# Fitting a minibinder to a Pseudomonas TIGR02444 protein

The surface our binder covers is mostly helical, with a patch of leucines, a methionine and a tryptophan bordered by charged side chains. It belongs to a TIGR02444 family protein from Pseudomonas, possibly a single domain of it. All structures and binding outcomes here are computed, not measured.

Target: MCLLLCGAWLEQRGVAYTFERVQALQLLARPWRTQVVEPLRQVRVQWRTMAQQDTQLASLRERVKTLEMEAERALLMRLETLAQAWPINEGVGQYGWLEGLATEAANLDHDALQRLRVVVANT

Starting binder, 85 residues: KKSAKERFAERAEELFERIRRRSGSRRTRLSAKDLKILIELAEAFFEIYFRANADDDDDDDDDDEIEIIMYLLEIFLRRIARDLQ

In silico complex, binder last:
Amino acid sequence: MCLLLCGAWLEQRGVAYTFERVQALQLLARPWRTQVVEPLRQVRVQWRTMAQQDTQLASLRERVKTLEMEAERALLMRLETLAQAWPINEGVGQYGWLEGLATEAANLDHDALQRLRVVVANT
Amino acid sequence: KKSAKERFAERAEELFERIRRRSGSRRTRLSAKDLKILIELAEAFFEIYFRANADDDDDDDDDDEIEIIMYLLEIFLRRIARDLQ
């Protein structure tokens, strides 16, 4: 989700997309997602059933969910910081950010992505 | 019982009201056209994320996923709203 949100933001800013820039975002995002976000998500998911029967574990699970959200926010901020180095208004009217960054999201619904393309193109 | 999609729509309505209230400030005023764009973006992202990650047979997991989606959408939509100025 963070990569696609970043892509929509970059299209609105008119940042020219290139394969190198897409790859830089993916290289930044992938280790953070696999080493930070996904482990927290797996703990939250695994604890769900046990937490229904244990009030102390339920409290800990809510803390883990908060950490997961903060890790996602941190990823968004890292992507934005990387992209701040790229000039705006060089790619006004170009498409490609959503489609290029969506190819890393294995579960995307094509119809939903097409609707997002339409909305972003009209901003 | 409300579906996950309906629960998301309720949470999204509160988010748009917060964004609109803050846009009444001198510096960040948003037009009705700008608010329509933000609403359409939020709906499109919800369809993508929820369909990819939600499981309708478990309400507790759906609520967690909705909360995480809404948290990230708020951050993103505030960035877009700033840029529309």

The binder's helix 2 lies along target L4, L5, L116 and V119. Its helix 3 runs from target R44 and R48 past M69 to W9. Each variant mutates the current lead, the best binder so far, and is compared with it.

## 1. F45Y/R51N/I68Y

Binder F45, on helix 2, rests against target L4, L5, A8 and L116. Binder R51 forms a salt bridge with target D109, and I68, on helix 3, touches target M69.

Here's the takeaway: predicted binding deteriorates sharply. Y45 hydrogen-bonds to the backbone of target L4 but loses A8. N51 keeps a hydrogen bond in place of the salt bridge, and Y68 turns toward target M1, E68 and E72. The new hydrogen bonds may not repay the lost packing and charge pairing.

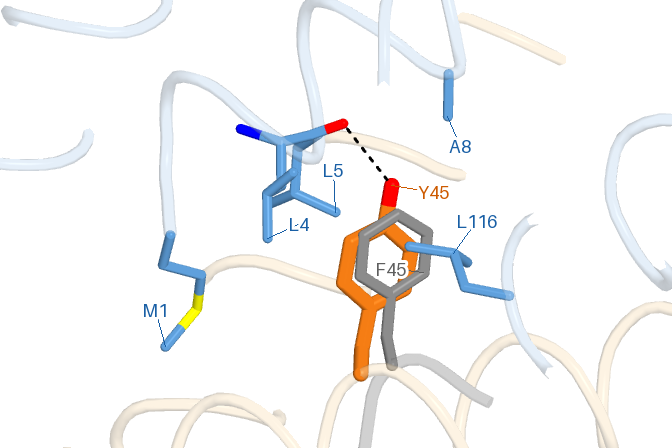
F45Y near target L4, L5, A8 and L116, with the old side chain gray, the new one orange and target residues blue. Here and below, any dashes link polar atoms that lie close in one sampled model; the text goes by what most predictions agree on, which may be fewer bonds.

## 2. A44V/F45V/Y71I

On the binder, A44 touches target L116, F45 sits in the leucine patch, and Y71 lies against target M69 and R73.

Set against the target, this variant shows a loss in predicted affinity. V44 adds target R115, but V45 reaches only target M1, and I71 lets go of target R73. The smaller side chains probably cannot cover what the rings did.

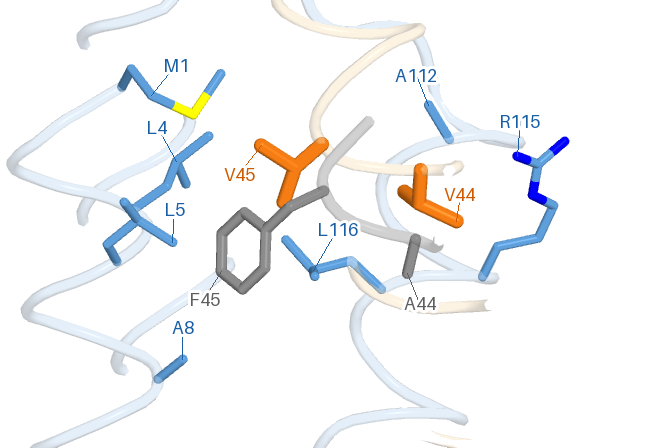
F45V and A44V beside target L4, L5, A8, R115 and L116.

## 3. R51K/A52S/L72R

Binder R51 pairs with target D109, its neighbor A52 touches target N107, and L72, on helix 3, contacts target M1 and E72.

The variant is predicted to bind less strongly. K51 preserves the salt bridge, while S52 only grazes the target. R72 pairs with target E72 but abandons M1, and an exposed charge pair may be worth less than that hydrophobic contact.

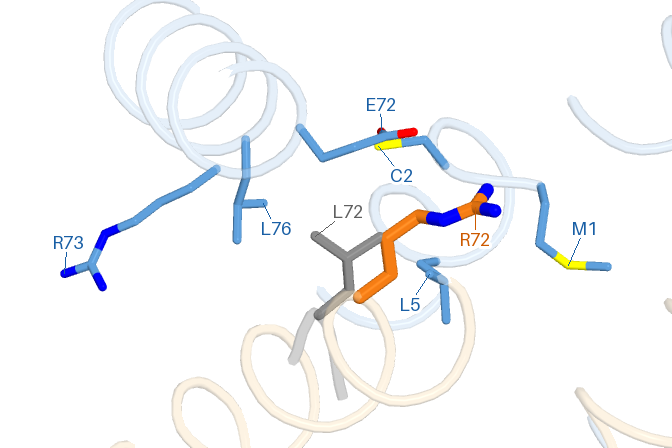
L72R among target M1, E72 and R73.

## 4. S23M/D58N/I80M

Binder S23, on helix 1, makes no lasting target contact. D58, in a binder loop, pairs with target R48, and binder I80 leans on target W9 and Q12.

In the model, this variant performs on par with the current lead, which stays. M23 remains off the interface, N58 hydrogen-bonds to target R48, and M80 keeps isoleucine's partners. Each replacement seems to do much the same job.

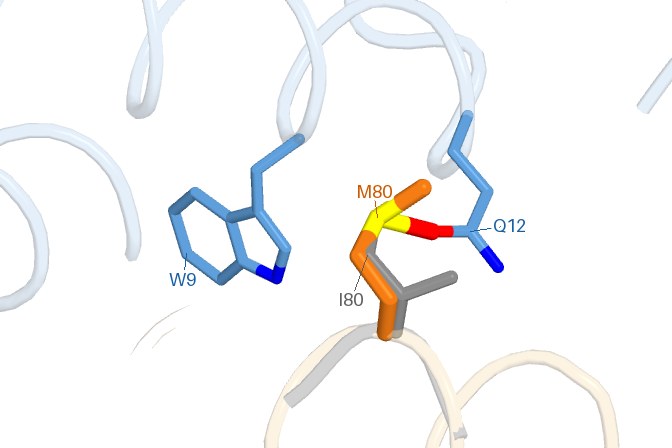
I80M next to target W9 and Q12.

## 5. L41M/E47R/Y49F

All three sit on binder helix 2. L41 touches target V119, E47 forms a salt bridge with target R115, and Y49 contacts target M1.

The takeaway: predicted binding improves, and this variant becomes the current lead. M41 extends to target V120, and F49 reaches target L4 and L5 as well as M1. R47 pairs with target D109 and lies against A112, despite the like charge of R115 nearby. Shedding tyrosine's hydroxyl plausibly suits the greasy patch, but no mutation can take the credit alone.

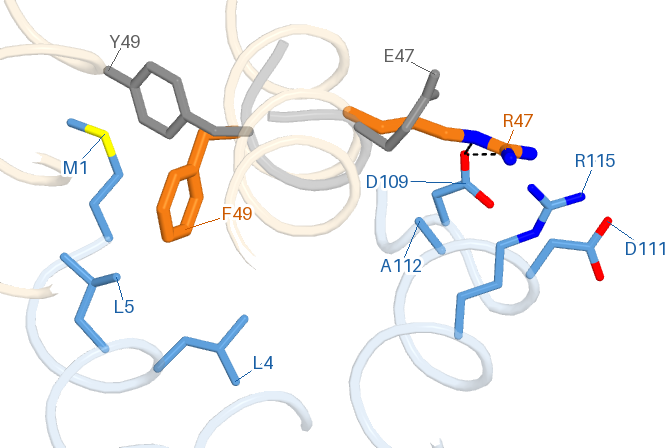
E47R and Y49F with target M1, L4, L5, D109 and R115.

## 6. D58N/E65Q/L84F

In the new lead, binder D58 has no persistent partner. Binder E65, on helix 3, pairs with target R41 and R44, and L84, near the binder's end, brushes target Q12 and T123.

Against the target, we see essentially no change in computed affinity, so the lead stands. N58 stays free, Q65 gives up the salt bridges, and F84 settles onto target T123. Either those bridges add little or the new ring offsets them.

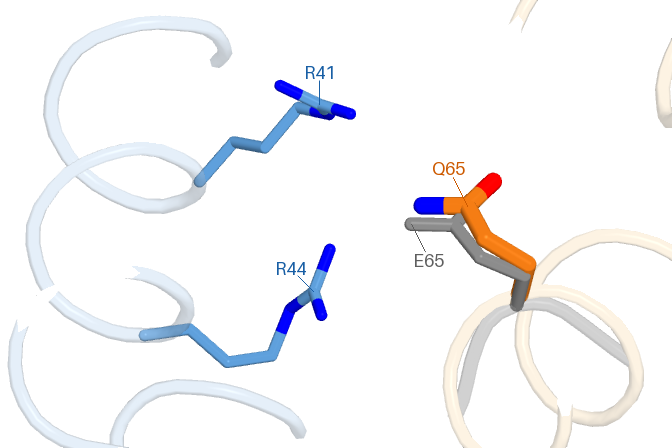
E65Q beside target R41 and R44.

## 7. I48Y/D58N/L72I

Binder I48, on helix 2, touches target L4 and A112. Binder D58 is unengaged, and L72 contacts target M1 and E72.

This variant is expected to bind about as strongly, and is not carried forward. Y48 adds target L113 and L116, and I72 holds its partners while adding target R73. Meanwhile binder R47 loses target D109 and A112, which may cancel the extra packing.

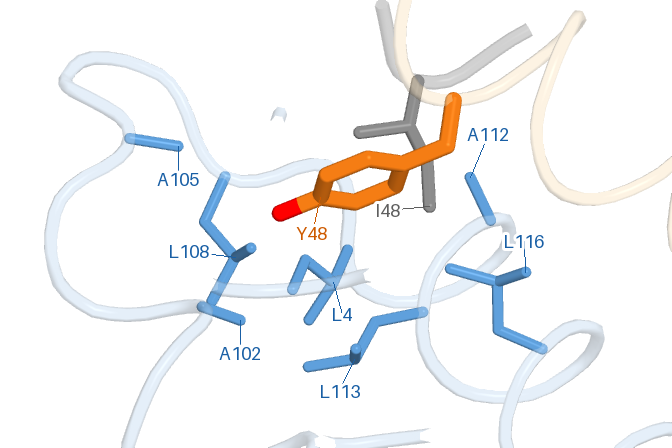
I48Y among target L4, A112, L113 and L116.

## 8. D58P/I69T/L84V

These binder positions are peripheral: D58 has no regular contact, I69 on helix 3 skims target M1, and L84 skims target Q12 and T123.

The variant is predicted to perform far worse than the current lead. T69 touches target M1, while P58 and V84 sit clear. Along helix 2, E40, M41 and F45 lose target V119, V120 and A8, respectively. The mutated residues' own contacts don't explain so large a drop; proline may strain the loop, or threonine may weaken the binder's core.

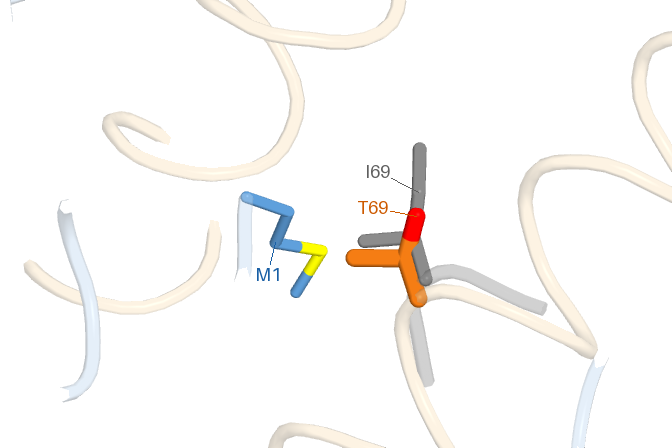
I69T near target M1.

## 9. F45L/L72I/R79S

Binder F45 spans target L4, L5, A8 and L116. On binder helix 3, L72 touches target M1 and E72, and R79 pairs with target E80.

Here the takeaway is that modelled binding deteriorates. L45 contacts only target M1 and L5, and S79 reduces the salt bridge to a hydrogen bond. I72 keeps its partners and was tolerated in variant 7, so the other two mutations are the likelier causes.

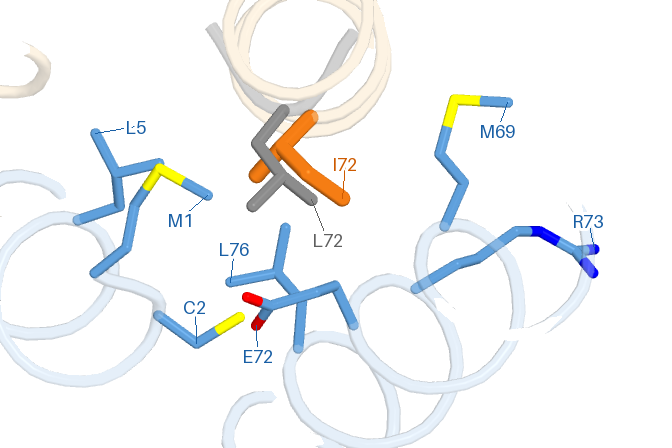
L72I with target M1, E72 and R73.

## 10. F45R/R47L/E65M

Binder F45 occupies the leucine patch, R47 engages target D109 and A112, and E65 pairs with target R41 and R44.

The result against the target is a large loss in predicted affinity. The binder sits differently: R45 retains only target L4, L47 disengages, and M65 merely rests on target R41. Binder I48 and F49 also lose target L4. A charge among the leucines is probably costly, and the missing salt bridges may add to the damage.

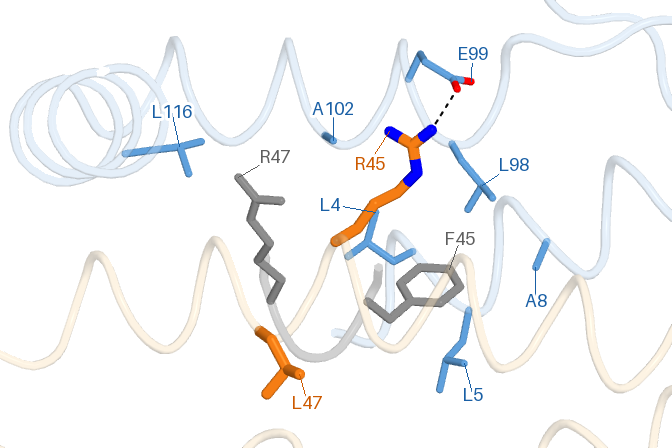
F45R and R47L, shown with target L4, L5, A8 and L116.

## 11. R51Q/I69M/F76W

Binder R51 pairs with target D109, and I69 lightly touches target M1. Binder F76, on helix 3, nestles against target L5, A8 and W9.

The model suggests this variant binds less strongly. Q51 scarcely reaches target D109, while M69 makes firmer contact with target M1. W76 hydrogen-bonds to the backbone of target L5 but loses W9, and binder F49 slips off target L5. The larger ring may crowd this corner, though the lost charge pair could matter too.

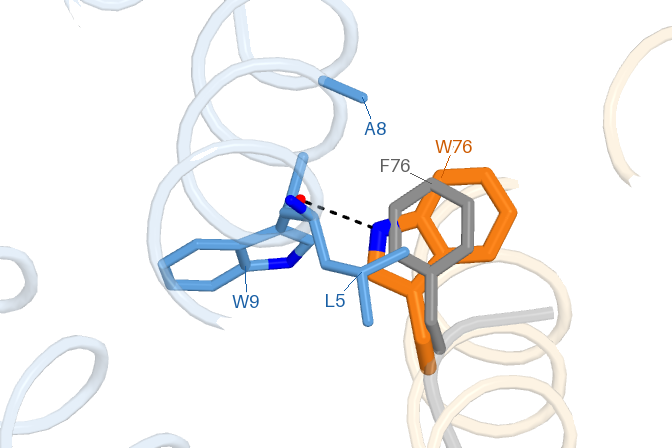
F76W beside target L5, A8 and W9.

## 12. F49Y/L72Y/I80N

Binder F49 covers target M1, L4 and L5. Binder L72 touches target M1 and E72, and I80 meets target W9 and Q12.

Against the target, the variant is computed to perform far worse than the current lead. Y49 hydrogen-bonds to the backbone of target M1 but loses L5, Y72 keeps leucine's partners, and N80 largely withdraws. Binder F45 also loses target A8. Adding polar groups around a hydrophobic patch probably loosens the fit.

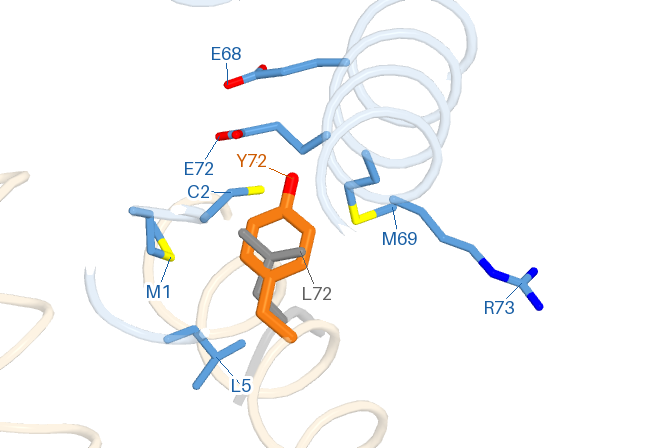
L72Y among target M1, E68, M69 and E72.

## 13. S25R/N53L/D64E

Binder S25, on helix 1, has no stable target contact, and N53, on helix 2, hydrogen-bonds to target R41. Binder D64, on helix 3, pairs with target R44, R61 and K65.

The takeaway: binding is predicted to improve, making this the current lead. R25 stays off the interface. L53 touches target M1 and holds R41 through a backbone hydrogen bond. E64 bridges target R44, R48 and R61 while resting against K65, and binder E65 picks up target R48. Extra hydrophobic cover and glutamate's longer reach are both plausible contributors.

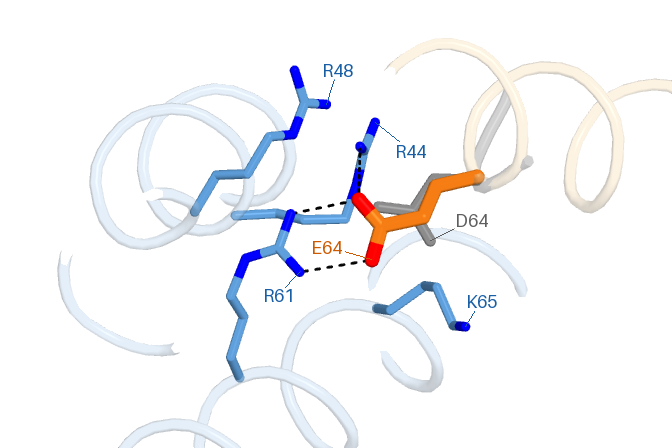
D64E facing target R44, R48, R61 and K65.

## 14. R51S/D61E/I69F

In this lead, binder R51 lies against target D109, D61 on helix 3 rests on target R48, and I69 grazes target M1.

Against the target, this variant gives a loss in modelled affinity. S51 still touches target D109, E61 gains a salt bridge with target R48, and F69 contacts target M1. However, binder R47 loses its bridge to target D109, and F49 leaves target L4. Disturbing these neighbors may outweigh the local gains.

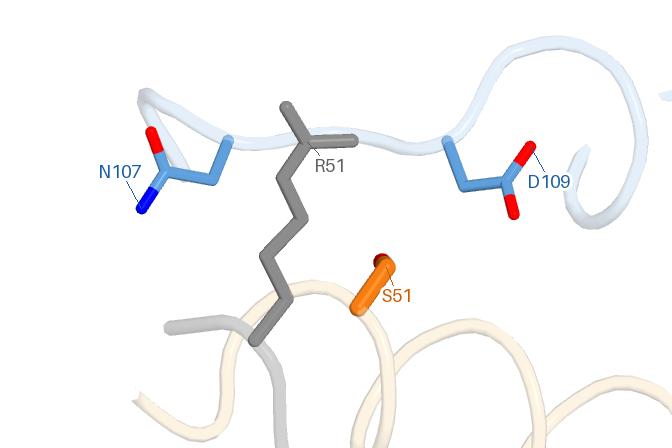
R51S near target N107 and D109, with the old binder laid onto the new pose.

## 15. F45W/R47L/I48L

On binder helix 2, F45 fills the leucine patch, R47 pairs with target D109 and D111, and I48 touches target L4 and A112.

This variant is predicted to bind much less strongly. W45 keeps the leucines but loses target A8, L47 simply rests on target R115, and L48 trades target L4 for L108 and L113. Binder L53 also loses target M1 and R41. An oversized ring and the missing charge pairs may together unseat the helix.

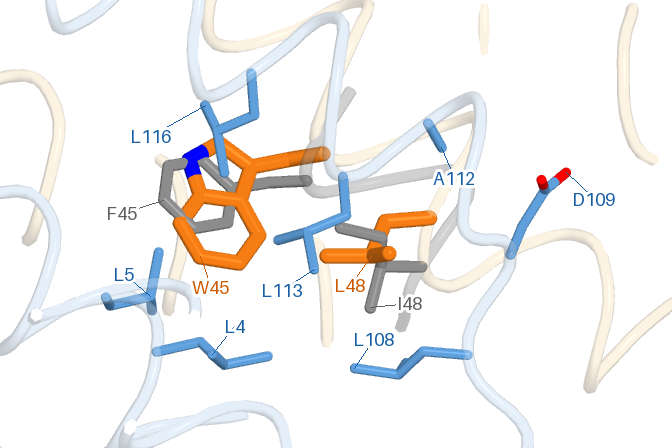
I48L and F45W among target L4, L5, A112 and L116.

## 16. E43M/F45Y/F49H

Binder E43, on helix 2, has no consistent partner. Binder F45 and F49 share target L4 and L5, with F45 also reaching A8 and L116, and F49 reaching M1.

In the prediction, the variant falls far behind the current lead. M43 remains free, Y45 touches only target M1 and L4, and H49 loses its hold. Binder R47 and I48 shed contacts too. As in variants 1 and 12, more polar rings seem poorly suited here.

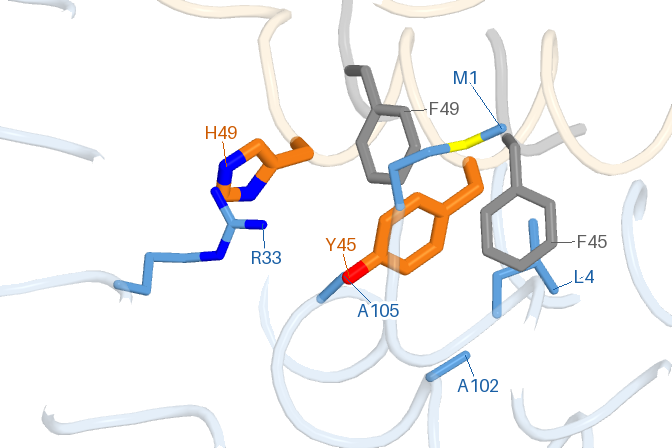
F45Y and F49H near target M1 and L4, with the old binder laid onto the new pose.

## 17. Y71W/L72I/F76K

Along binder helix 3, Y71 touches target M69 and R73, L72 touches target M1 and E72, and F76 meets target L5, A8 and W9.

The takeaway: predicted binding deteriorates severely. The binder cannot be placed reliably, so there are no new contacts to interpret. Since L72I was tolerated earlier, a lysine in the hydrophobic site is the natural suspect, although W71 could contribute.

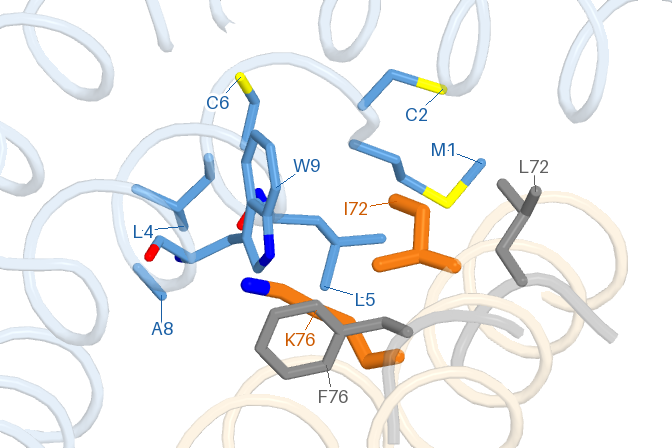
L72I and F76K near target M1, L5, A8 and W9, with the variant laid onto the earlier design's pose.

## 18. L53I/Y71F/D83N

Binder L53 contacts target M1 and R41, Y71 lies on target M69 and R73, and D83, late in helix 3, brushes target W9 and R13.

Against the target, there is no real change in predicted affinity, and the lead stays. I53 loses target M1 and only skims R41, F71 keeps tyrosine's partners, and N83 hydrogen-bonds to target Q12. The hydroxyl at 71 looks dispensable, and the other changes may be minor or offset each other.

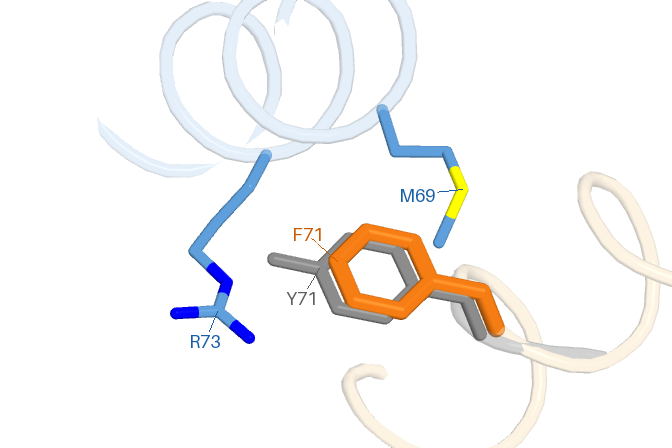
Y71F against target M69 and R73.

## What this target wants

The best design overall is variant 13, which carries S25R/L41M/E47R/Y49F/N53L/D64E. It is predicted to bind far better than the starting binder, with a confidently modelled interface.

Final binder: KKSAKERFAERAEELFERIRRRSGRRRTRLSAKDLKILIEMAEAFFRIFFRALADDDDDDDDDEEIEIIMYLLEIFLRRIARDLQ

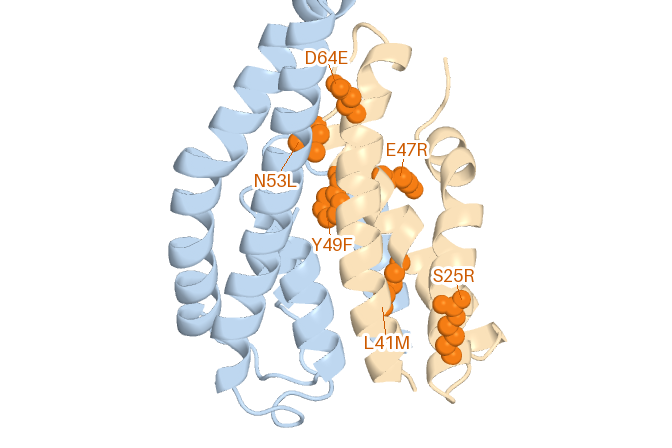
The final complex, with the target pale blue, the binder pale orange and side chains that differ from the start as orange spheres.

The predictions favor phenylalanine at binder positions 45, 49 and 76, covering the patch formed by target M1, L4, L5, A8, W9 and L116. Every variant that replaced one of these phenylalanines fared worse, though always with other mutations present. Around them, the models favor nonpolar side chains: methionine at 41, leucine or isoleucine at 53 and 72, and isoleucine or methionine at 80. Position 48 accepts isoleucine or tyrosine, and 71 accepts tyrosine or phenylalanine.

At the edges, the predictions favor complementary charges: binder R47 and R51 near target D109, E64 among target R44, R48 and R61, and R79 opposite target E80. Binder positions 58 and 65 appear more forgiving, accepting neutral amides.

The models argue against charged, polar or resized replacements for the central phenylalanines, against proline at binder 58, and against replacing binder I69. A new hydrogen bond or salt bridge is not expected to help when it costs hydrophobic packing.